# Tuning a nanobody against an actinomycete monooxygenase

The surface this nanobody covers on its target, a monooxygenase from Actinomycetes, combines short helical stretches, proline-containing loops and a little of one strand. It mixes nonpolar patches with charged side chains. All structures and binding outcomes here were computed, and none was measured.

Target sequence: MTVTVLMDIPLRADTADVDAAFLHDLPATAGFPGNELTEVLSDESRPGTLTLLTRWASGAAYDEYVAWRRTPEGATRLPDIAAGPPSVRRFSSRLSFDET

Starting nanobody: QVQLQESGGGLVQAGGSLRLSCAASGNLRRFPYVGWYRQAPGKERELVAGISSKGIPNYADSVKGRFTISRDNAKNTVYLQMNSLKPEDTAVYYCAVAWNWFDTVEDAFPYWGQGTQVTVSS

Predicted starting complex, target first:
Amino acid sequence: MTVTVLMDIPLRADTADVDAAFLHDLPATAGFPGNELTEVLSDESRPGTLTLLTRWASGAAYDEYVAWRRTPEGATRLPDIAAGPPSVRRFSSRLSFDET
Amino acid sequence: QVQLQESGGGLVQAGGSLRLSCAASGNLRRFPYVGWYRQAPGKERELVAGISSKGIPNYADSVKGRFTISRDNAKNTVYLQMNSLKPEDTAVYYCAVAWNWFDTVEDAFPYWGQGTQVTVSS
């Protein structure tokens, strides 16, 4: 069962290197086994917040990704751009409507 | 492996100041993120402040403007300067280190101190 994860990232007001941090970190996310989608979104209602949208083939795939991010090899530049801790919401697909 | 020891807690009147220290055995430069957490009686542990290996700080909204986090990598120590203390700041304060601050889940932090009590009387 696919899992969708939204991570809301409050940005520091003085941060100039936001895209560089994501370009450094997110290729590994997009290439991680079971990742189906990785996208950084601007929250139009909250200009100081970005949302990282990911979709995963299973909850287990996401759990393996999170476990890897918590190791030295999985370290990110997120602490350098965030104004505070990210908020994470995890969703299981309930209804899906697609062309296939 | 790293061990962390907090110090500097105590009893203080509202409006007062305390400075907490977190001394580390080992090299703090190996950890991209060091955080201060607190837990009040009957409440969940919450992030108060954190600092990256490059010295970039972040704070919870409830403490912005009153608390300042800093790190001294030469002394393997992180400090939390707490000013304008309020009774609601009463808690056990813990320092923790992580390879990555991915979320606020305690499992993201492999190493924690034993905690130091801060009590703010009105």
């Amino acid at each position: 069962m696919t899992v969708t994860v939204l991570m809301d990232i409050p940005l520091r007001a003085d941060t100039a290197d936001v895209d560089a941090a994501f370009l450094h970190d997110l290729p590994a996310t997009a290439g991680f086994p079971g990742n189906e989608l990785t996208e950084v979104l601007s929250d139009e209602s909250r200009p100081g917040t970005l949302t990282l949208l990911t979709r995963w083939a299973s909850g287990a795939a996401y759990d393996e990704y999170v476990a890897w991010r918590r190791t030295p090899e999985g370290a990110t530049r997120l602490p350098d751009i965030a104004a505070g801790p990210p908020s994470v919401r995890r969703f299981s697909s309930r209804l899906s409507f697609d062309e296939t | 492996q790293v061990q962390l020891q907090e110090s500097g807690g105590g009893l203080v009147q509202a409006g007062g100041s305390l400075r907490l220290s977190c001394a580390a055995s080992g090299n703090l430069r190996r950890f991209p993120y060091v955080g201060w957490y607190r837990q009040a009686p009957g409440k969940e542990r919450e992030l108060v402040a954190g600092i990256s290996s490059k010295g970039i700080p972040n704070y919870a909204d409830s403490v912005k403007g009153r608390f300042t986090i800093s790190r001294d990598n030469a002394k393997n120590t992180v400090y939390l300067q707490m000013n304008s203390l309020k009774p609601e700041d009463t808690a056990v304060y813990y320092c923790a280190v992580a390879w990555n601050w991915f979320d606020t889940v305690e499992d993201a932090f492999p190493y924690w101190g034993q905690g130091t009590q801060v009590t703010v009387s009105s």

Numbering runs sequentially along each chain rather than following an antibody scheme. Substitutions are always in the binder, and each round is compared with the parent, the best design up to that point.

## Round 1

F102→E/T104→Y/V105→T, all in CDR3, gave a predicted binder about equal to the parent, and was not kept. F102 had nestled among the target's M7, Y65, V66 and R69, whereas glutamate reached only M7. Y104 lay against target P85 as threonine had, and T105 added a hydrogen bond to target R70. Binder W101 picked up target L78 while binder N100 lost target T76, so gains and losses may have cancelled.

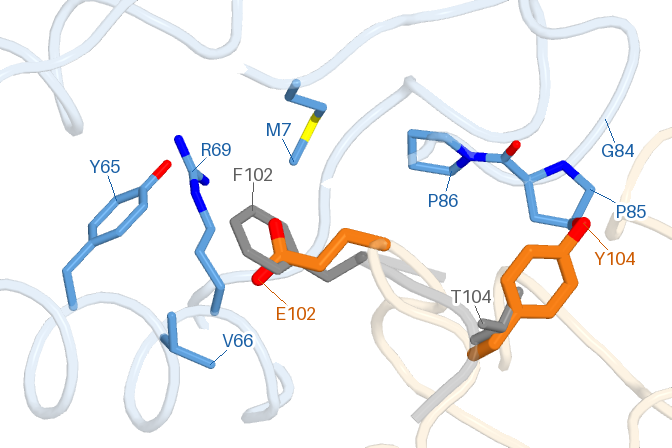
F102→E/T104→Y near target M7, Y65, V66, R69 and P85, with old side chains gray, new ones orange and target residues blue. Dashes in these pictures mark polar contacts in a single prediction; only those that persist from model to model count as bonds in the text.

## Round 2

S52→A/F102→M/D103→G made a poorer predicted binder. Alanine removed the CDR2 hydroxyl that hydrogen-bonded to target D80, methionine replaced the ring at 102, and glycine removed the carboxylate that formed a salt bridge with target R70. The variant could not be placed reliably on the target, so its own contacts are unknown.

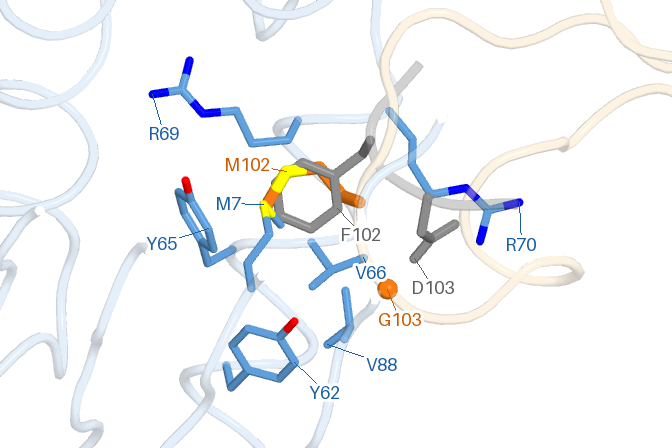
F102→M/D103→G with target M7, Y65, V66, R69 and R70.

## Round 3

With S52→F/K54→F/F102→Y/D107→E, the design was a poorer predicted binder. In CDR2, large rings replaced the serine and lysine that met target D80, a likely mismatch for an acidic neighbor. In CDR3, position 102 gained a hydroxyl and the acid near target R70 grew longer. No dependable complex emerged to separate these effects.

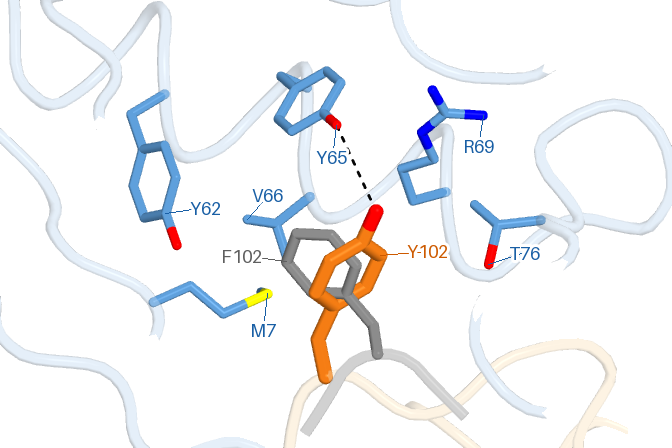
F102→Y among target M7, Y62, Y65, V66 and R69.

## Round 4

S52→A/N100→I/D103→N/T104→I also produced a poorer predicted binder, with an uncertain binding mode. N100 in CDR3 had hydrogen-bonded to the target's R69 backbone and T76, which an isoleucine side chain cannot do. The variant also gave up the hydroxyl facing target D80 and the charge facing R70, and put more bulk by P85. Losing so many polar partners plausibly hurt.

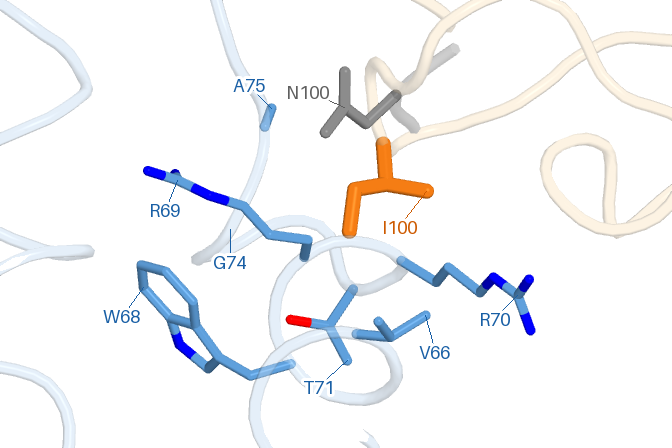
N100→I near target R69, R70 and A75, with the variant laid onto the parent's pose.

## Round 5

K54→A alone yielded neither a better nor a poorer predicted binder, and the parent stayed. The CDR2 lysine had rested against target D80, while alanine only grazed R12 and P79. Binder N58 gained contact with target P85, and binder N100 lost its packing against T76. The lysine appeared dispensable.

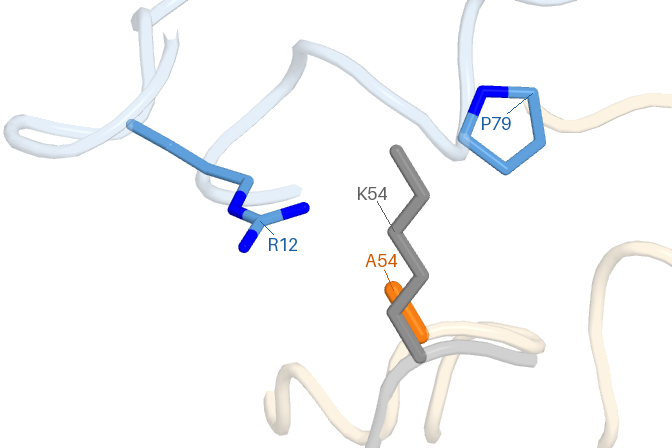
K54→A by target R12 and P79, with the old binder laid onto the new pose.

## Round 6

A poorer predicted binder came from P32→K/K54→G/T104→S/D107→R. P32 in CDR1 had only brushed target A75, and D107 had only brushed R70. Both became positive, which could be unwelcome near the target's arginines. Glycine may also have loosened CDR2, and serine lacked threonine's methyl group beside target P85. With no trustworthy placement, these remain guesses.

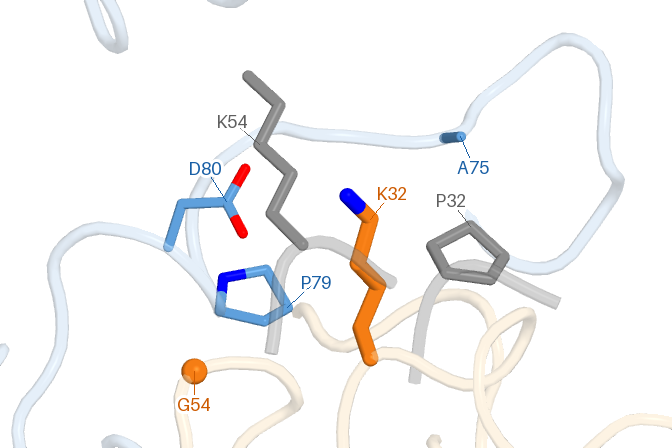
P32→K/K54→G near target A75, P79 and D80.

## Round 7

W99→Y/F102→D/A108→V was a poorer predicted binder, and its position on the target was unresolved. All three sites are in CDR3. Tyrosine offered less ring surface where W99 had covered target T71 and P72, and valine added bulk against R70. Aspartate put a charge at 102, although the glutamate tolerated in round 1 cautions against blaming charge alone.

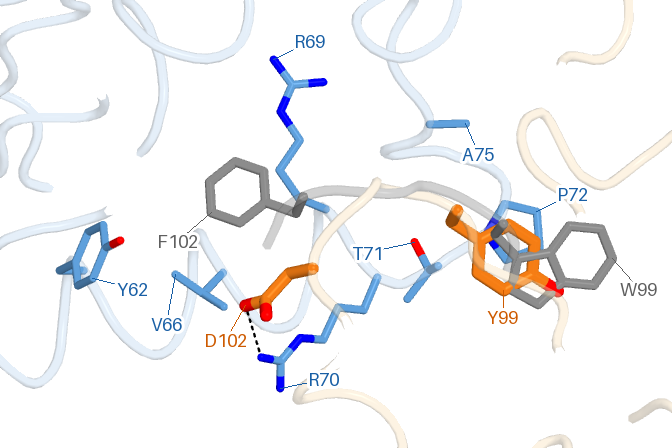
W99→Y/F102→D with target V66, R69, T71 and P72.

## Round 8

D103→W by itself was enough to make a poorer predicted binder. A small acid that paired with target R70 became a bulky, neutral ring, and no convincing complex was found. This isolates position 103, though either the missing salt bridge or crowding could be responsible.

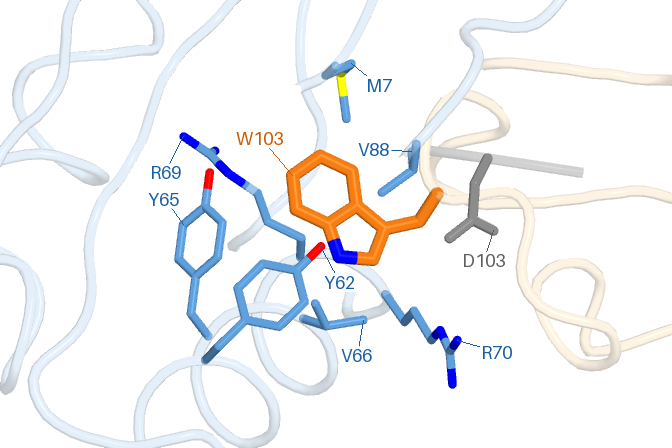
D103→W near target V66, R69 and R70.

## Round 9

The single substitution N100→E likewise left a poorer predicted binder, with no well-defined placement. Asparagine can donate a hydrogen bond to a backbone carbonyl, such as that of target R69, and a charged glutamate cannot. The site beside target T76 may prefer a shorter, neutral polar group.

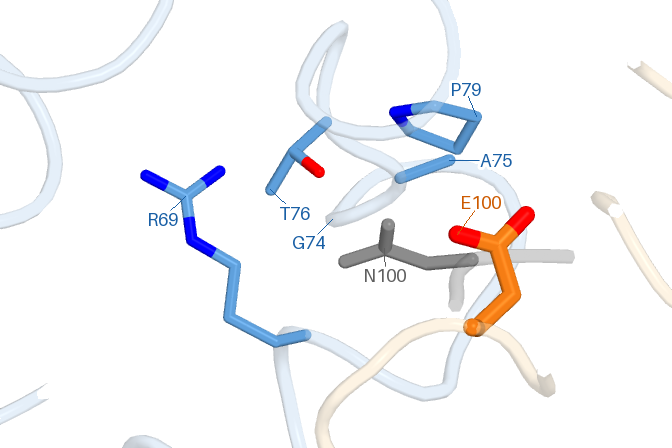
N100→E beside target R69, A75 and T76.

## Round 10

I56→R/V105→T came out level with the parent as a predicted binder and was set aside. In CDR2, R56 kept isoleucine's contacts with target R12 and D80 and added a salt bridge to D14, but brought its positive charge close to R12. Binder P57 gained a backbone hydrogen bond to R12, and T105 again bonded to target R70. Repulsion may have offset these additions.

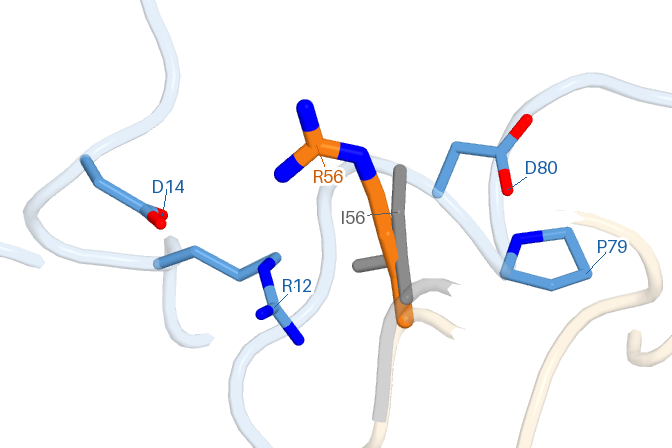
I56→R among target R12, D14, P79 and D80.

## Round 11

Y33→Q/F102→L resulted in a poorer predicted binder that could not be positioned with any certainty. Y33 in CDR1 had leaned on target P79, and aromatic rings suit proline better than a flexible amide does. Leucine kept 102 nonpolar but smaller. Neither change was tested alone.

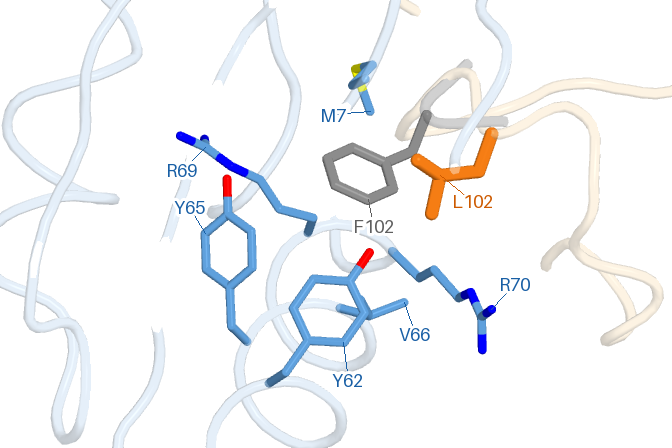
F102→L with target M7, Y65, V66 and R69.

## Round 12

After Y59→N/D103→E, the nanobody was a poorer predicted binder, lacking a reliable binding mode. Y59 in CDR2 had only skimmed target A83. Glutamate preserved the charge at 103 but lengthened the side chain, so the salt bridge to target R70 may depend on exact reach. Losing the tyrosine could also have unsettled the nanobody itself.

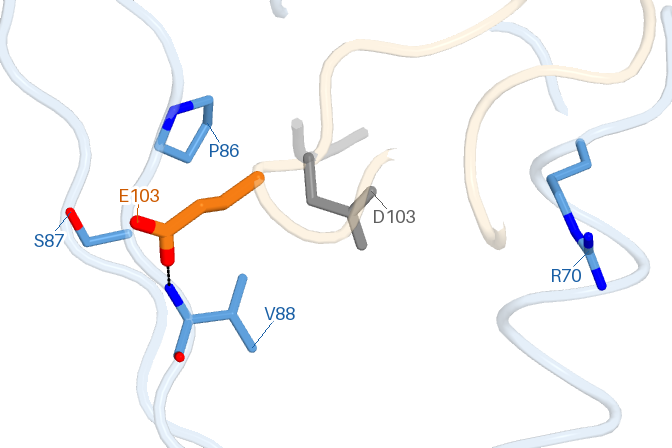
D103→E near target R70, P86, S87 and V88.

## Round 13

W99→F/N100→S/W101→L gave a poorer predicted binder by shrinking three consecutive CDR3 residues. W99 had covered target T71 and P72, N100 had bonded to R69 and T76, and W101 had spanned P79, G84 and P85. The smaller side chains probably covered too little of this surface, though the modelled complex was too uncertain to show it.

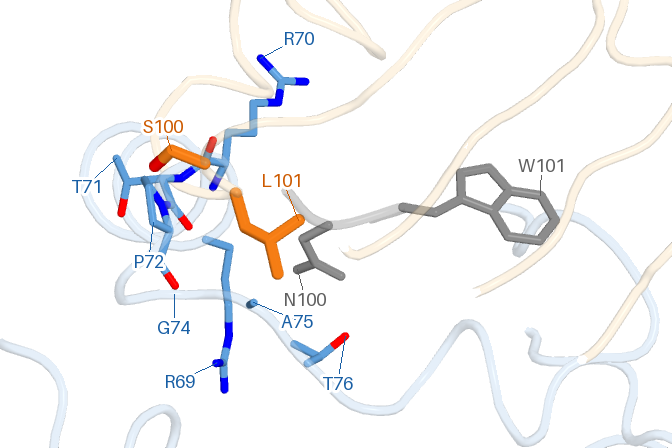
W101→L/N100→S near target R69, A75 and T76, with the variant laid onto the parent's pose.

## Round 14

N58→D/N100→T/F102→I/D107→E made a better predicted binder and became the parent. In CDR2, position 58 shifted from target A83 and G84 to P85. T100 kept the hydrogen bond to the target's R69 backbone and nestled against R69 and R70 instead of T76. I102 retained target M7, V66 and R69 but lost Y65, while E107 stayed marginal to R70. Binder I56 gained target A83, and binder S52 drew back from P79. No single substitution can take the credit.

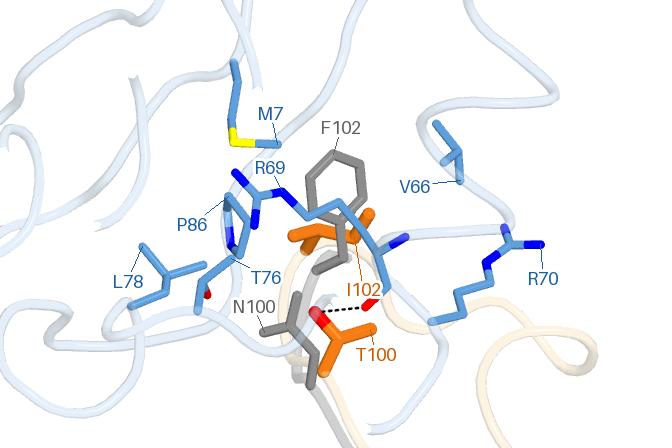
F102→I/N100→T with target M7, V66, R69, R70 and T76.

## Round 15

I56→V/V105→D was a better predicted binder than this new parent and was carried forward. The smaller valine still touched target R12 and A83, and D105 remained at the fringe of R70. Binder W99 gained R70, while binder T100 lost its hold on R69. These contacts do not clearly explain the gain, although extra negative charge near R70 may have helped.

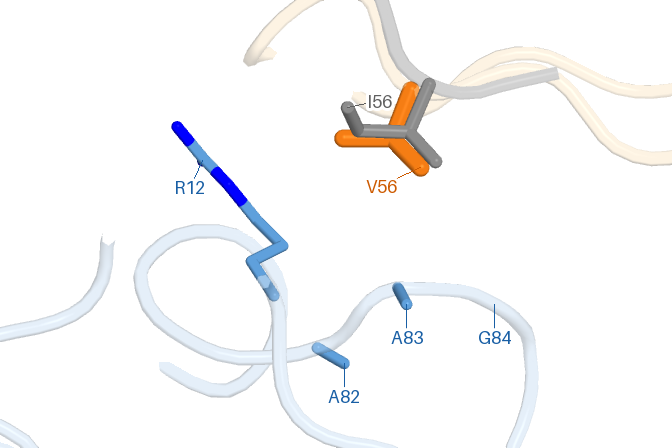
I56→V beside target R12, A82, A83 and G84.

## Round 16

D58→V/W99→Y/D103→K/D105→N produced a far poorer predicted binder, with no credible placement. Lysine turned the salt-bridge partner of target R70 into a like charge, and asparagine removed another acid nearby. The ring over target R70, T71 and P72 also shrank, and the residue by P85 became nonpolar. Charge reversal is a natural suspect, but it was not isolated.

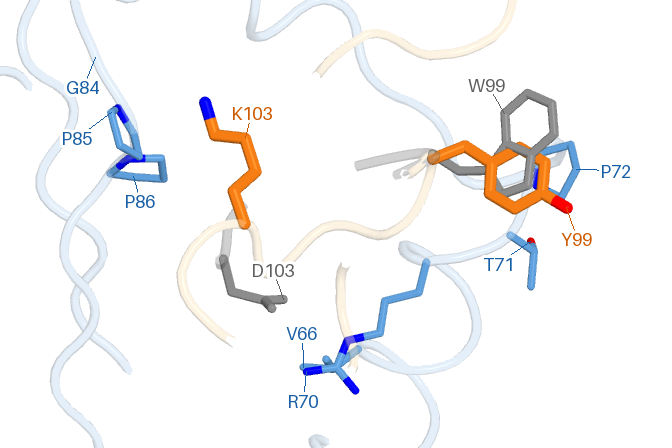
W99→Y/D103→K near target R70, T71 and P72, with the variant laid onto the parent's pose.

## Round 17

S52→Y/S53→K/I102→T/T104→Y was also a far poorer predicted binder, and its binding mode was unclear. The two CDR2 serines had only grazed target P79, and much larger replacements may have crowded it. Threonine reduced the nonpolar surface facing target M7 and R69. Y104, beside target P85, had been tolerated in round 1, making it a less obvious cause.

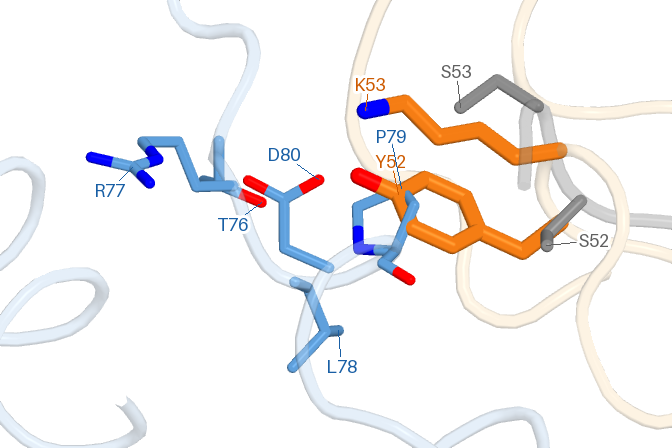
S52→Y/S53→K near target L78, P79 and D80, with the variant laid onto the parent's pose.

## Round 18

P32→G alone gave a far better predicted binder, which became the parent. Both proline and glycine made only glancing contact with target P79 from CDR1, and the differences appeared elsewhere. Binder T100 gained contact with target A75 and a hydrogen bond to the T76 backbone. Binder K54 gained target R12 but lost P79 and a salt bridge to D80, and binder W99 left R70. Replacing a rigid proline may have let the neighboring loops settle more favorably.

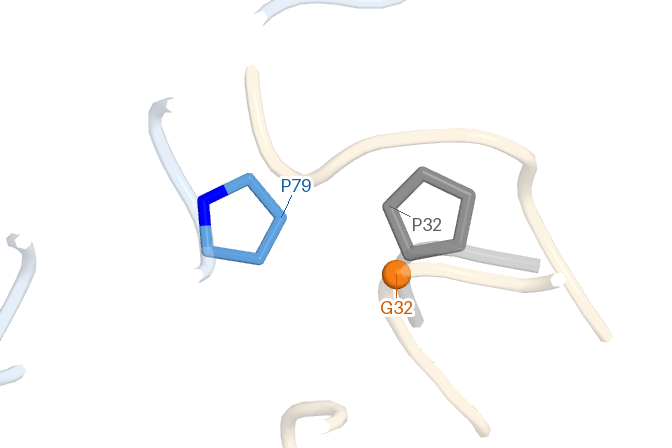
P32→G next to target P79.

## Round 19

K54→A/I102→F/D105→E yielded a better predicted binder and was kept. Isoleucine at 102 had by now been touching target R69 and L78, and the restored phenylalanine again reached M7, Y65, V66 and R69. Alanine gave up lysine's packing against target R12 and D80, and E105 lost a salt bridge that D105 had made with R70 in the parent. Binder T100 gained packing against target T76. The ring's broader fit plausibly outweighed the losses, but it was not tested separately.

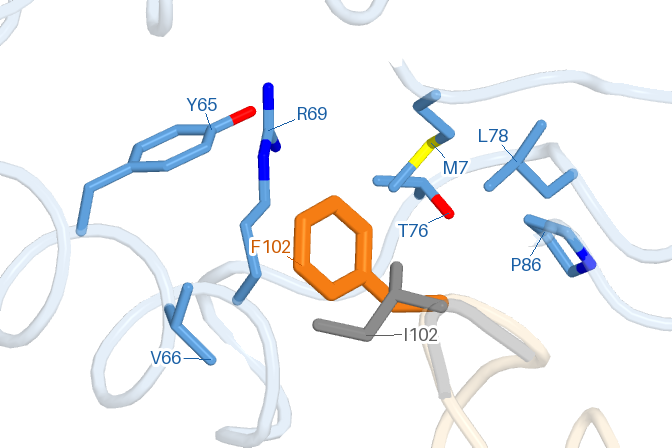
I102→F among target M7, Y65, V66, R69 and L78.

## What this target wants from a binder

The round 19 design was the best overall, a far better predicted binder than the start, with a confidently modelled interface. It carried P32→G/K54→A/I56→V/N58→D/N100→T/V105→E/D107→E.

Final nanobody: QVQLQESGGGLVQAGGSLRLSCAASGNLRRFGYVGWYRQAPGKERELVAGISSAGVPDYADSVKGRFTISRDNAKNTVYLQMNSLKPEDTAVYYCAVAWTWFDTEEEAFPYWGQGTQVTVSS

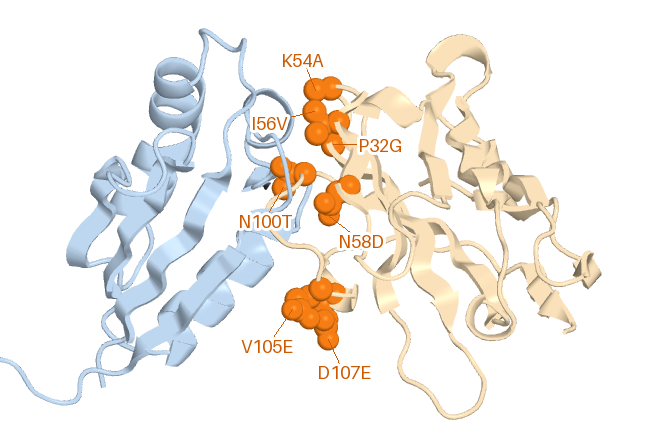
The final complex, with the target pale blue, the binder pale orange and side chains that differ from the start as orange spheres.

The predictions favor an interface carried mainly by CDR3. Large rings suit binder W99, over target T71 and P72, and binder W101, over target P79, A82, G84 and P85. Phenylalanine at 102 covers the target's M7, Y65, V66 and R69 patch, though isoleucine and glutamate were tolerated alongside other changes.

Position 100 favors a small, neutral hydrogen-bonding residue, with threonine finally engaging target A75, T76 and P79. Position 103 favors aspartate, paired with target R70, which binder A108 also touches. Every variant that replaced D103 was a poorer predicted binder.

Outside CDR3, the predictions favor glycine at 32, the clearest gain from a single substitution. Valine at 56 suffices against target R12 and A83, aspartate at 58 fits beside P85, and position 54 needs no long side chain.

They argue against glutamate at 100 and tryptophan at 103. On weaker evidence from combined substitutions, they also discourage shrinking the tryptophans, replacing S52 and adding positive charge near target R70.